The surface covered by the binder in this exercise combined one face of a helix with a neighbouring strand and the loops around it. It belonged to the UPF0102 protein IT779_03640 from Nocardia, and the binder was a nanobody (VHH).

Target sequence: MADNQALGAQGEELAAQFLKAAGMEIVERNWRCRYGELDLIARDGAITAFVEVKTRTGLGFGVPSESVTVAKQRRIRTTALTWLTQQNGPWCHIRFDVVAILLRRGHRPVVEHFAGVF

Starting nanobody: EVQLVESGGGLVQAGGSLRLSCAASGFTFDIYVSGWYRQAPGKQRVVVASILHTGLTNYPDSVKGRFTISRDNAKNTVYLQMNSLKPEDTAVYYCAKIEAGPYSPLHWGQGTQVTVSS

The predicted pose of the binder on its target:
Amino acid sequence: MADNQALGAQGEELAAQFLKAAGMEIVERNWRCRYGELDLIARDGAITAFVEVKTRTGLGFGVPSESVTVAKQRRIRTTALTWLTQQNGPWCHIRFDVVAILLRRGHRPVVEHFAGVF
Amino acid sequence: EVQLVESGGGLVQAGGSLRLSCAASGFTFDIYVSGWYRQAPGKQRVVVASILHTGLTNYPDSVKGRFTISRDNAKNTVYLQMNSLKPEDTAVYYCAKIEAGPYSPLHWGQGTQVTVSS
């Protein structure tokens, strides 16, 4: 339990660093409402990306690293739209992304960014 | 092709009321959120009402209690009831909608003028 929480937090920080290095601006982290939680919200130019961060320690060959269940996609969308309607500025185009983080002892982290996955 | 057509604008005296309509056609997917924006001369477009696919509404303080967004899904139409109008409400009012999909495109109407005389 504690190791998984620590790995998740490490993965989210790596994802934030990766997106910043790619020129994106981190707007929110771990934003929550009654409908769910958003891992990262980032601006990619004129687009607002709602980013789900997936951290793993093994090679899951049977499951694509960018996959998100339909039920979780629905929660992320409702939560993201709730966040969007609470902003003071004009809406913009939105996008739903996944950042997959592979952490293995003795190896550099592997980070993959999948834009507009769902 | 997606089309949003606003109607119901016009000239009204301060304290009066107007009801704007936004008829929508040509969407491929469901609508995540509908909203009304306004743009006064020389200003940015700002949101004045929104309604999510869940029915949740939101308003900025400047219009809360005076403006009401509603929808009729059978007619694919969204309304803005504007009461107790003030000269500072004078603007072009635009309907906006975010369509479902991985890149959830933002669509705009052409706008309808609302002029409130003192």

All structures, and the effect of every swap, were computed rather than measured. Residues are numbered sequentially along each chain, without an antibody numbering scheme. Every swap was made in the binder, and each variant was built on and compared with the reference, meaning the best design so far. The first reference was the starting nanobody, which could not be placed reliably on the target.

## Variant 1: G35E and S50Y

The swaps were G35E in CDR1 and S50Y in CDR2, and the predicted verdict was weaker binding. They added a charge and an aromatic ring at two small residues. Neither design had a dependable pose, so contacts could not explain the decline.

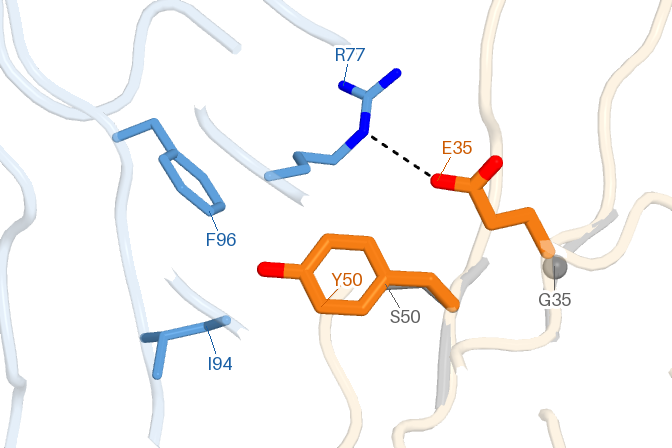
G35E and S50Y near target R77, I94 and F96, with the old binder laid onto the new pose, old side chains gray, new ones orange and target residues blue. Here and below, any dashes link polar atoms that lie close in one sampled model; the text counts only contacts that most of the models share.

## Variant 2: V33N and P102S

With V33N in CDR1 and P102S in CDR3, modelled binding was weaker than in the reference. Both swaps traded nonpolar side chains for polar ones, and the binder's placement stayed uncertain.

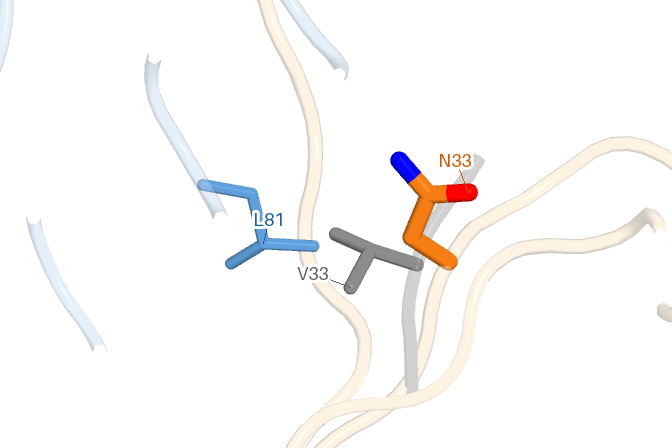
V33N near target L81, with the old binder laid onto the new pose.

## Variant 3: L52V

L52V in CDR2 was expected to lower affinity. Valine kept the hydrophobic character with a shorter reach, but there was no trustworthy interface in which to trace the effect.

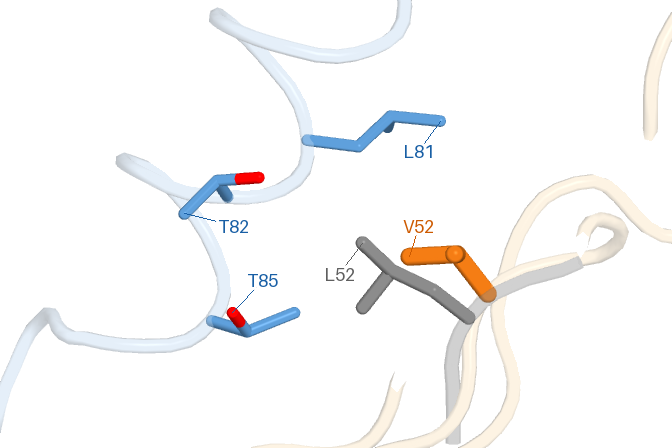
L52V with target L81, T82 and T85.

## Variant 4: V33Y

Once the binder acquired V33Y, the complex was predicted to be less stable. A large aromatic side chain at this CDR1 position left the binding mode unresolved.

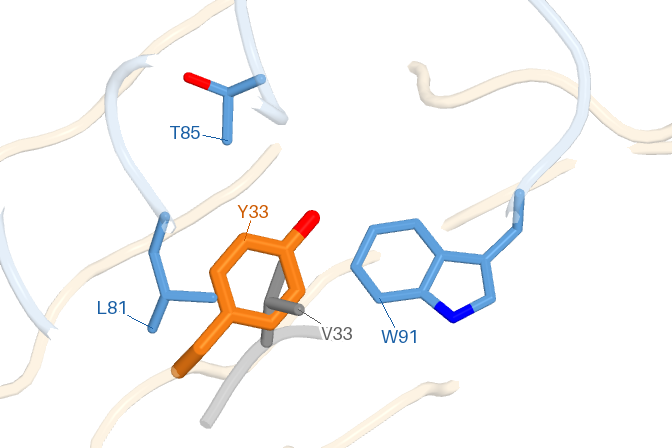
V33Y with target L81, T85 and W91.

## Variant 5: H53W and L106S

The pairing of H53W in CDR2 with L106S in CDR3 was computed to destabilize binding. One swap enlarged a ring and the other removed a hydrophobic side chain, and still no clear pose emerged.

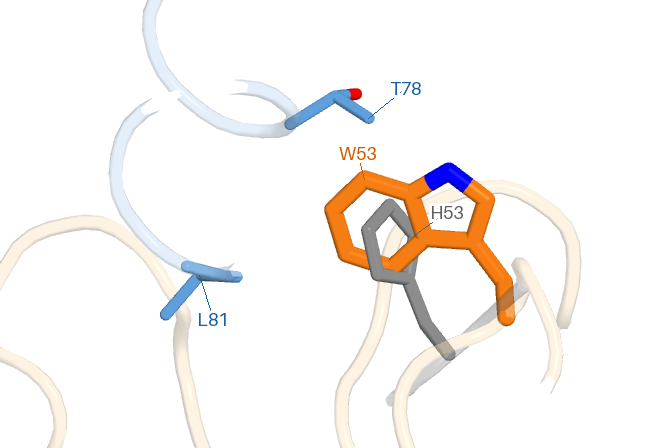
H53W with target T78 and L81.

## Variant 6: L52Y and I98L

In the variant carrying L52Y in CDR2 and I98L in CDR3, predicted binding was weaker. The added ring and shifted branch point gave no reliable contacts to interpret, and the starting nanobody remained the reference.

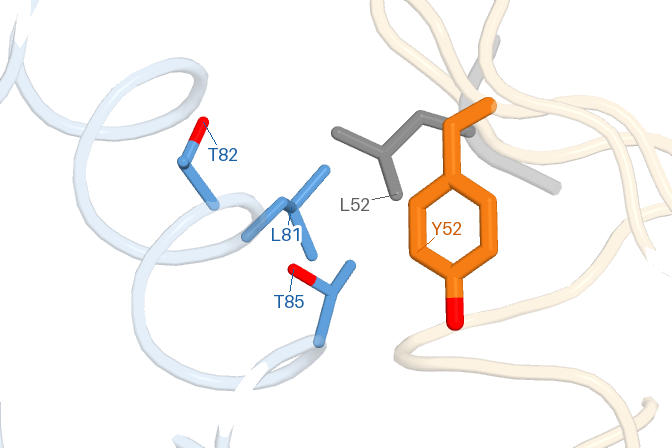
L52Y with target L81, T82 and T85.

## Variant 7: P105K

P105K in CDR3 was expected to raise affinity greatly. The binder now took a well-defined position on the target, yet its new lysine made no consistent contact there.

The benefit was therefore probably indirect. Proline restricts the backbone and lacks an amide hydrogen, so replacing it may have let CDR3 adopt a shape that suited the target. This variant became the reference.

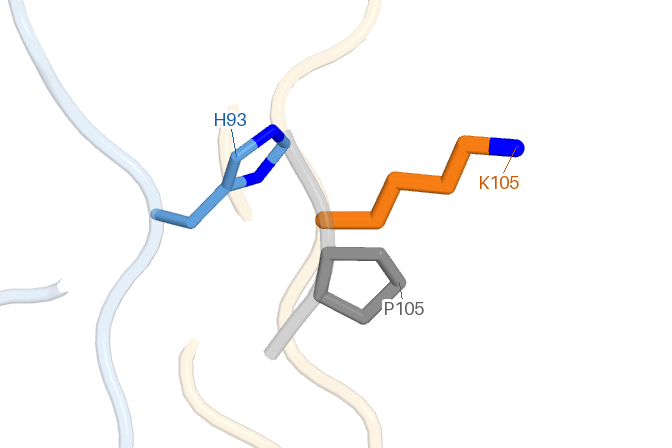
P105K with target H93.

## Variant 8: A96L and L106I

With A96L and L106I in CDR3, the modelled complex was about as stable as before. Both positions still lay against target W91, and the isoleucine also reached target C92 and H93. However, binder framework residue Y37 lost its packing on target P90 and W91 and its hydrogen bond to the W91 backbone. Gains and losses may have cancelled, and neither swap was kept.

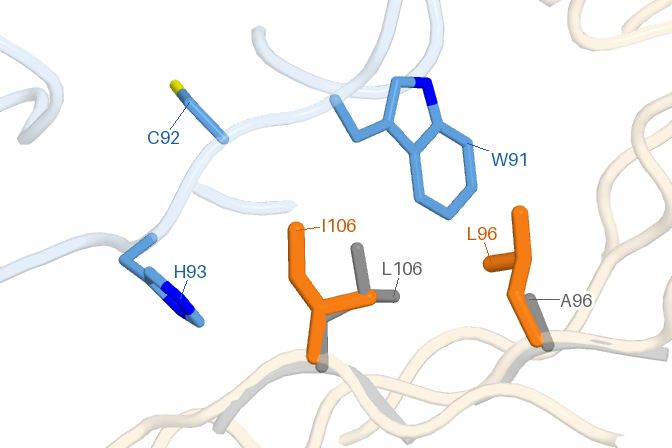
A96L and L106I with target W91, C92 and H93.

## Variant 9: L52Q and S104Y

For L52Q with S104Y, the predicted verdict was much weaker binding. Binder L52 had rested on T82 and T85 of the target helix. Glutamine instead packed against target T78 and L81 and hydrogen-bonded to T82 and the T78 backbone. In CDR3, the tyrosine kept serine's contact with target I94 and added L81 and F96.

Meanwhile, binder F29 lost target R77, and binder H53 lost its hold on target T78. The new contacts may have come at the cost of a better fit along the helix, though neither swap could be blamed alone.

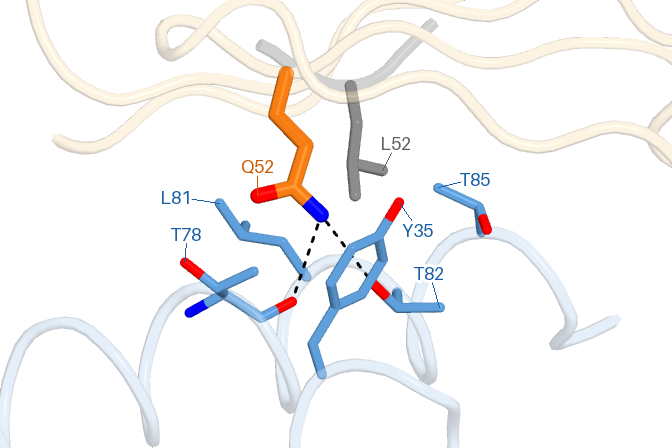
L52Q with target T78, L81, T82 and T85.

## Variant 10: G101L and S104G

In the G101L and S104G variant, computed binding was stronger than in the reference. Binder position 101 gave up a backbone hydrogen bond to target R77, and its leucine only grazed target R77, F96 and F118. Binder position 104 went from packing against target I94 to a backbone-to-backbone hydrogen bond with it. Between them, binder P102 gained a similar bond with target F96 and settled against target G116 and F118.

This pattern suggested that CDR3 had paired with the edge of the target strand, perhaps helped by glycine's flexibility. The swaps were not tested separately, and both joined P105K in the new reference.

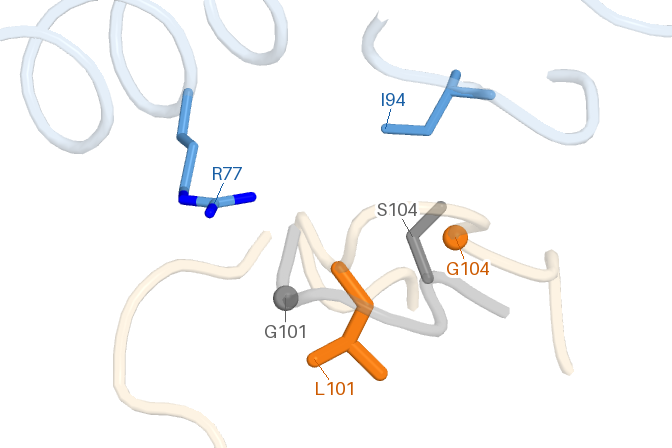
G101L and S104G with target R77 and I94.

## Variant 11: L106I

L106I alone was expected to leave affinity about the same. Isoleucine preserved the contact with target W91 and the backbone hydrogen bond to target H93, while losing target C92. That contact appeared dispensable, but the reference kept its leucine.

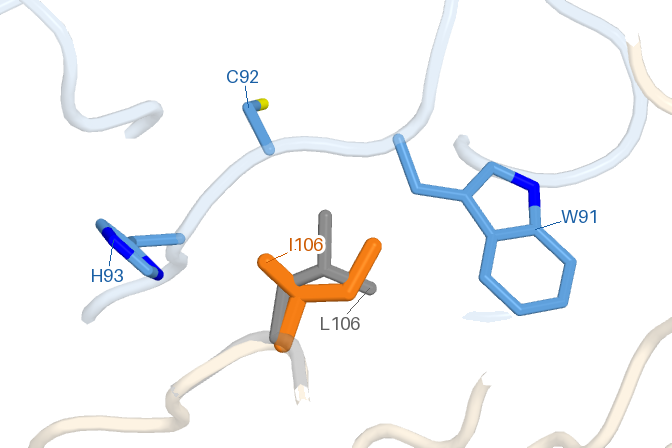
L106I with target W91, C92 and H93.

## Variant 12: L56R and I98A

When the binder took on L56R and I98A, the predicted complex was far less stable. In CDR2, L56 had only brushed target Y35 and T82, whereas arginine pressed against target R34 and Y35, bringing positive charges together. Binder I98 had packed against target W91 and I94, and alanine held neither.

Binder F29 also lost target R77, and binder Y37 lost target P90 and its bond to the W91 backbone. Charge repulsion and lost hydrophobic packing were both plausible causes.

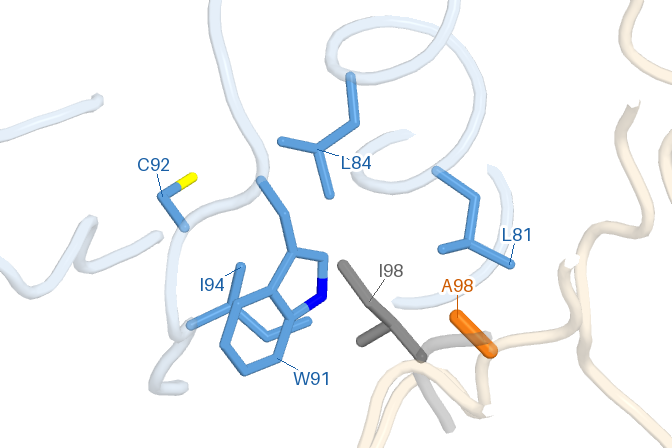
I98A with target L81, L84, W91 and I94.

## Variant 13: P102M and L106M

The combination of P102M and L106M was predicted to destabilize binding. Binder M102 kept the backbone bond to target F96 and the packing on G116 and F118, and added V117. Binder M106 retained target W91 and H93 but lost C92.

These contacts did not readily explain the decline, since L106I had shed target C92 harmlessly. One possible cost was the flexibility of methionine, especially in place of a rigid proline.

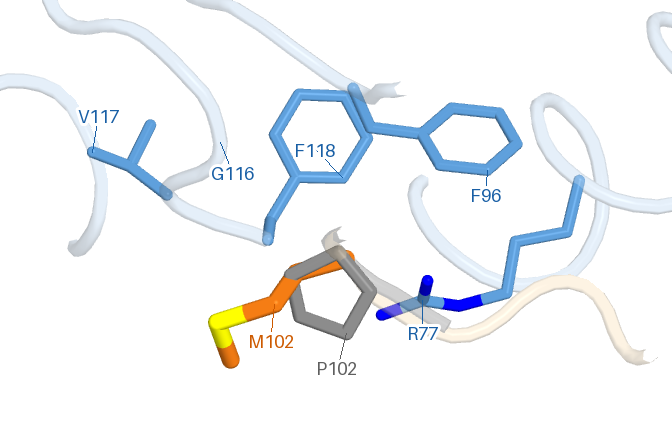
P102M with target F96, G116, V117 and F118.

## Variant 14: I31F and V33P

With I31F and V33P in CDR1, modelled binding was far weaker than in the reference. Binder I31 had lain against target R74 and R77, and binder V33 against target L81, T85 and W91. After the swaps, the nanobody could no longer be placed with confidence. Proline may have distorted the backbone, or phenylalanine may have crowded the helix.

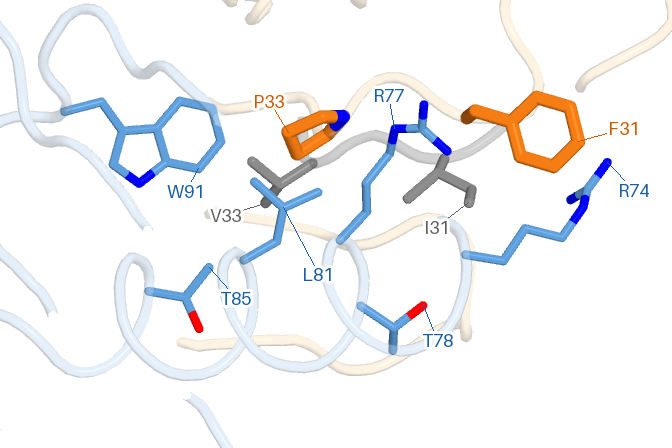
I31F and V33P with target R74, R77, L81, T85 and W91.

## Variant 15: I98M

I98M was expected to leave affinity roughly intact. Methionine held target I94 but not W91, and binder V33, A96 and L106 lost touch with target T85, W91 and C92, respectively. A sizeable hydrophobic side chain reaching target I94 seemed sufficient in this reference, although the swap was not adopted.

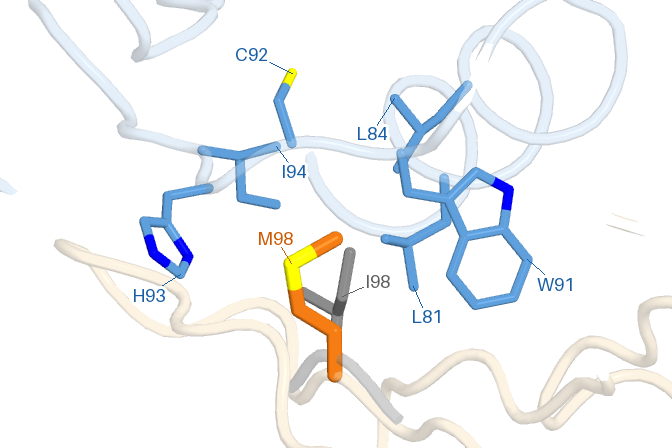
I98M with target L81, W91 and I94.

## Variant 16: A96M and Y103F

After A96M and Y103F, the computed complex was about as stable as before. Phenylalanine lay against target R95 and G116 as tyrosine had, suggesting that the hydroxyl mattered little. Methionine kept alanine's contact with target W91, but binder V33 lost target T85, and binder Y37 lost target P90 and its bond to the W91 backbone.

Both variants that enlarged binder A96 thus disturbed Y37, hinting at limited room. The reference stood.

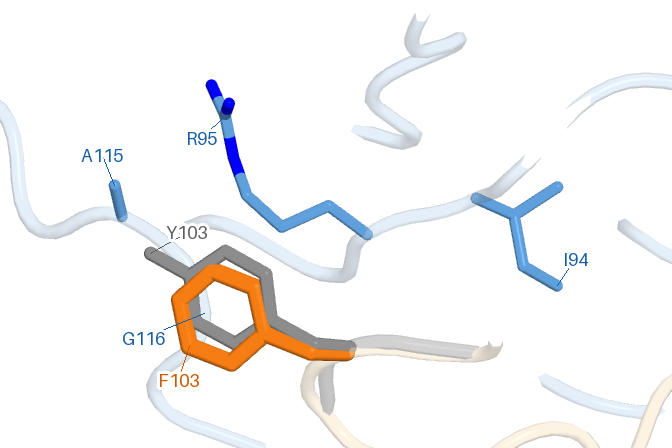
Y103F with target R95, A115 and G116.

## Variant 17: A100L

The swap was A100L in CDR3, and the predicted verdict was a large loss of binding. Alanine had nestled among target R77, L81 and F96, with its backbone hydrogen-bonded to R77. Leucine touched the same residues plus target I94, but lost that bond.

Binder P102 also lost its backbone bond to target F96 and its contact with G116, and binder F29 came away from target R77. The larger side chain probably wedged the loop away from a site that alanine already filled.

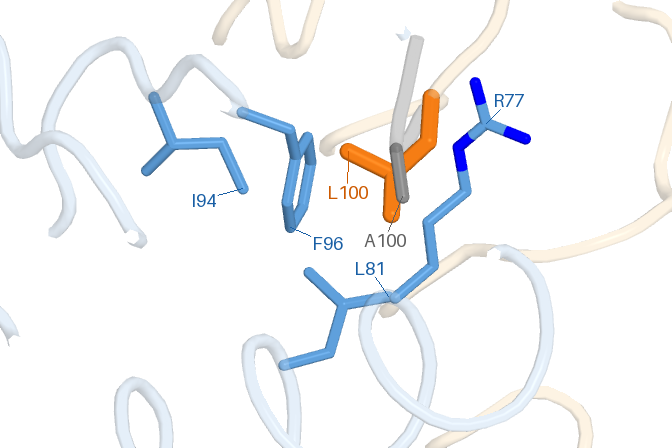
A100L with target R77, L81, I94 and F96.

## Variant 18: H53S and Y103W

In the H53S and Y103W variant, predicted binding was about as strong as in the reference. Serine gave up histidine's packing and hydrogen bond with target T78. Tryptophan kept target R95 and G116, reached A115 and hydrogen-bonded to the G116 backbone. Either the changes offset each other or both mattered little, and neither was carried forward.

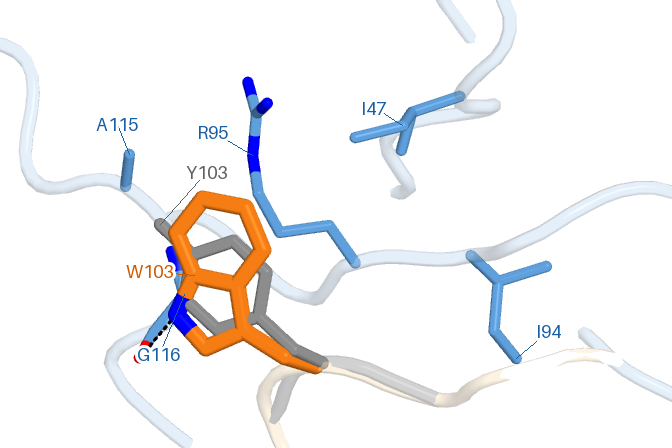
Y103W with target R95, A115 and G116.

## Variant 19: S50I

S50I was expected to leave affinity essentially unchanged. Like serine, isoleucine touched target T85 and W91, but binder V33 lost target T85 and binder L52 lost target T82 and T85. The extra bulk seemed merely to displace its neighbours, and the reference stayed as it was.

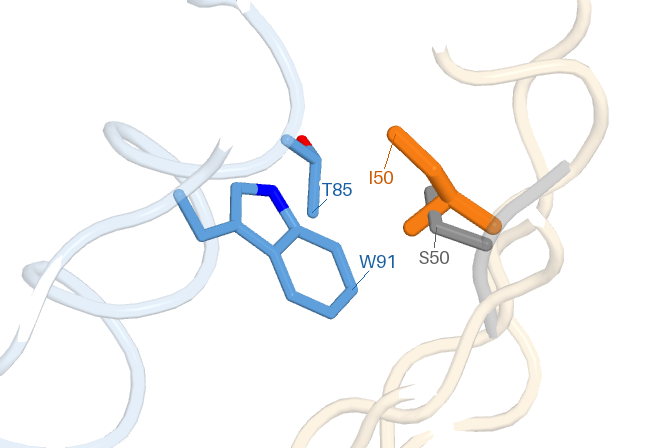
S50I with target T85 and W91.

## What this target wanted from a binder

The best design was variant 10, carrying G101L, S104G and P105K. It had a confidently modelled interface and was predicted to bind far better than the starting nanobody.

Final sequence: EVQLVESGGGLVQAGGSLRLSCAASGFTFDIYVSGWYRQAPGKQRVVVASILHTGLTNYPDSVKGRFTISRDNAKNTVYLQMNSLKPEDTAVYYCAKIEALPYGKLHWGQGTQVTVSS

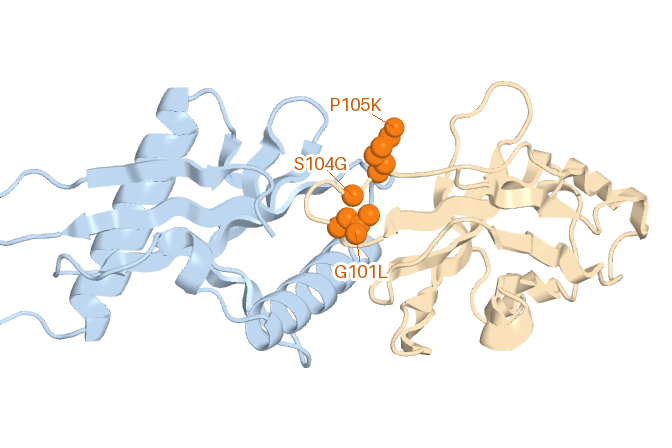
The whole final complex, with the target pale blue, the binder pale orange and the changes G101L, S104G and P105K as orange spheres.

The predictions favored a CDR3 whose backbone could run along the target strand, with binder P102, G104 and L106 hydrogen-bonding to target F96, I94 and H93. That arrangement went with a small alanine at binder position 100 and lysine in place of proline at 105. Binder position 103 accepted different aromatic rings against target R95 and G116, while 98 took isoleucine or methionine and 106 took leucine or isoleucine.

Target W91 was the hub of the side-chain packing, surrounded by binder V33, Y37, V47, S50, A96, I98 and L106. Extra bulk at 50 or 96 brought no predicted gain. Along the helix, the favored design set hydrophobic binder F29, I31 and L52 against the target, with a salt bridge from binder D30 to target R74. Binder H53 and T54 added hydrogen bonds to target T78 and Y35.

The predictions argued most directly against leucine at binder position 100. Paired swaps also cast suspicion on proline at 33, glutamine at 52, a positive charge at 56, alanine at 98, methionine at 102 and tyrosine at 104. Overall, preserving the backbone fit and the packing of neighbouring residues was favored over simply adding contacts.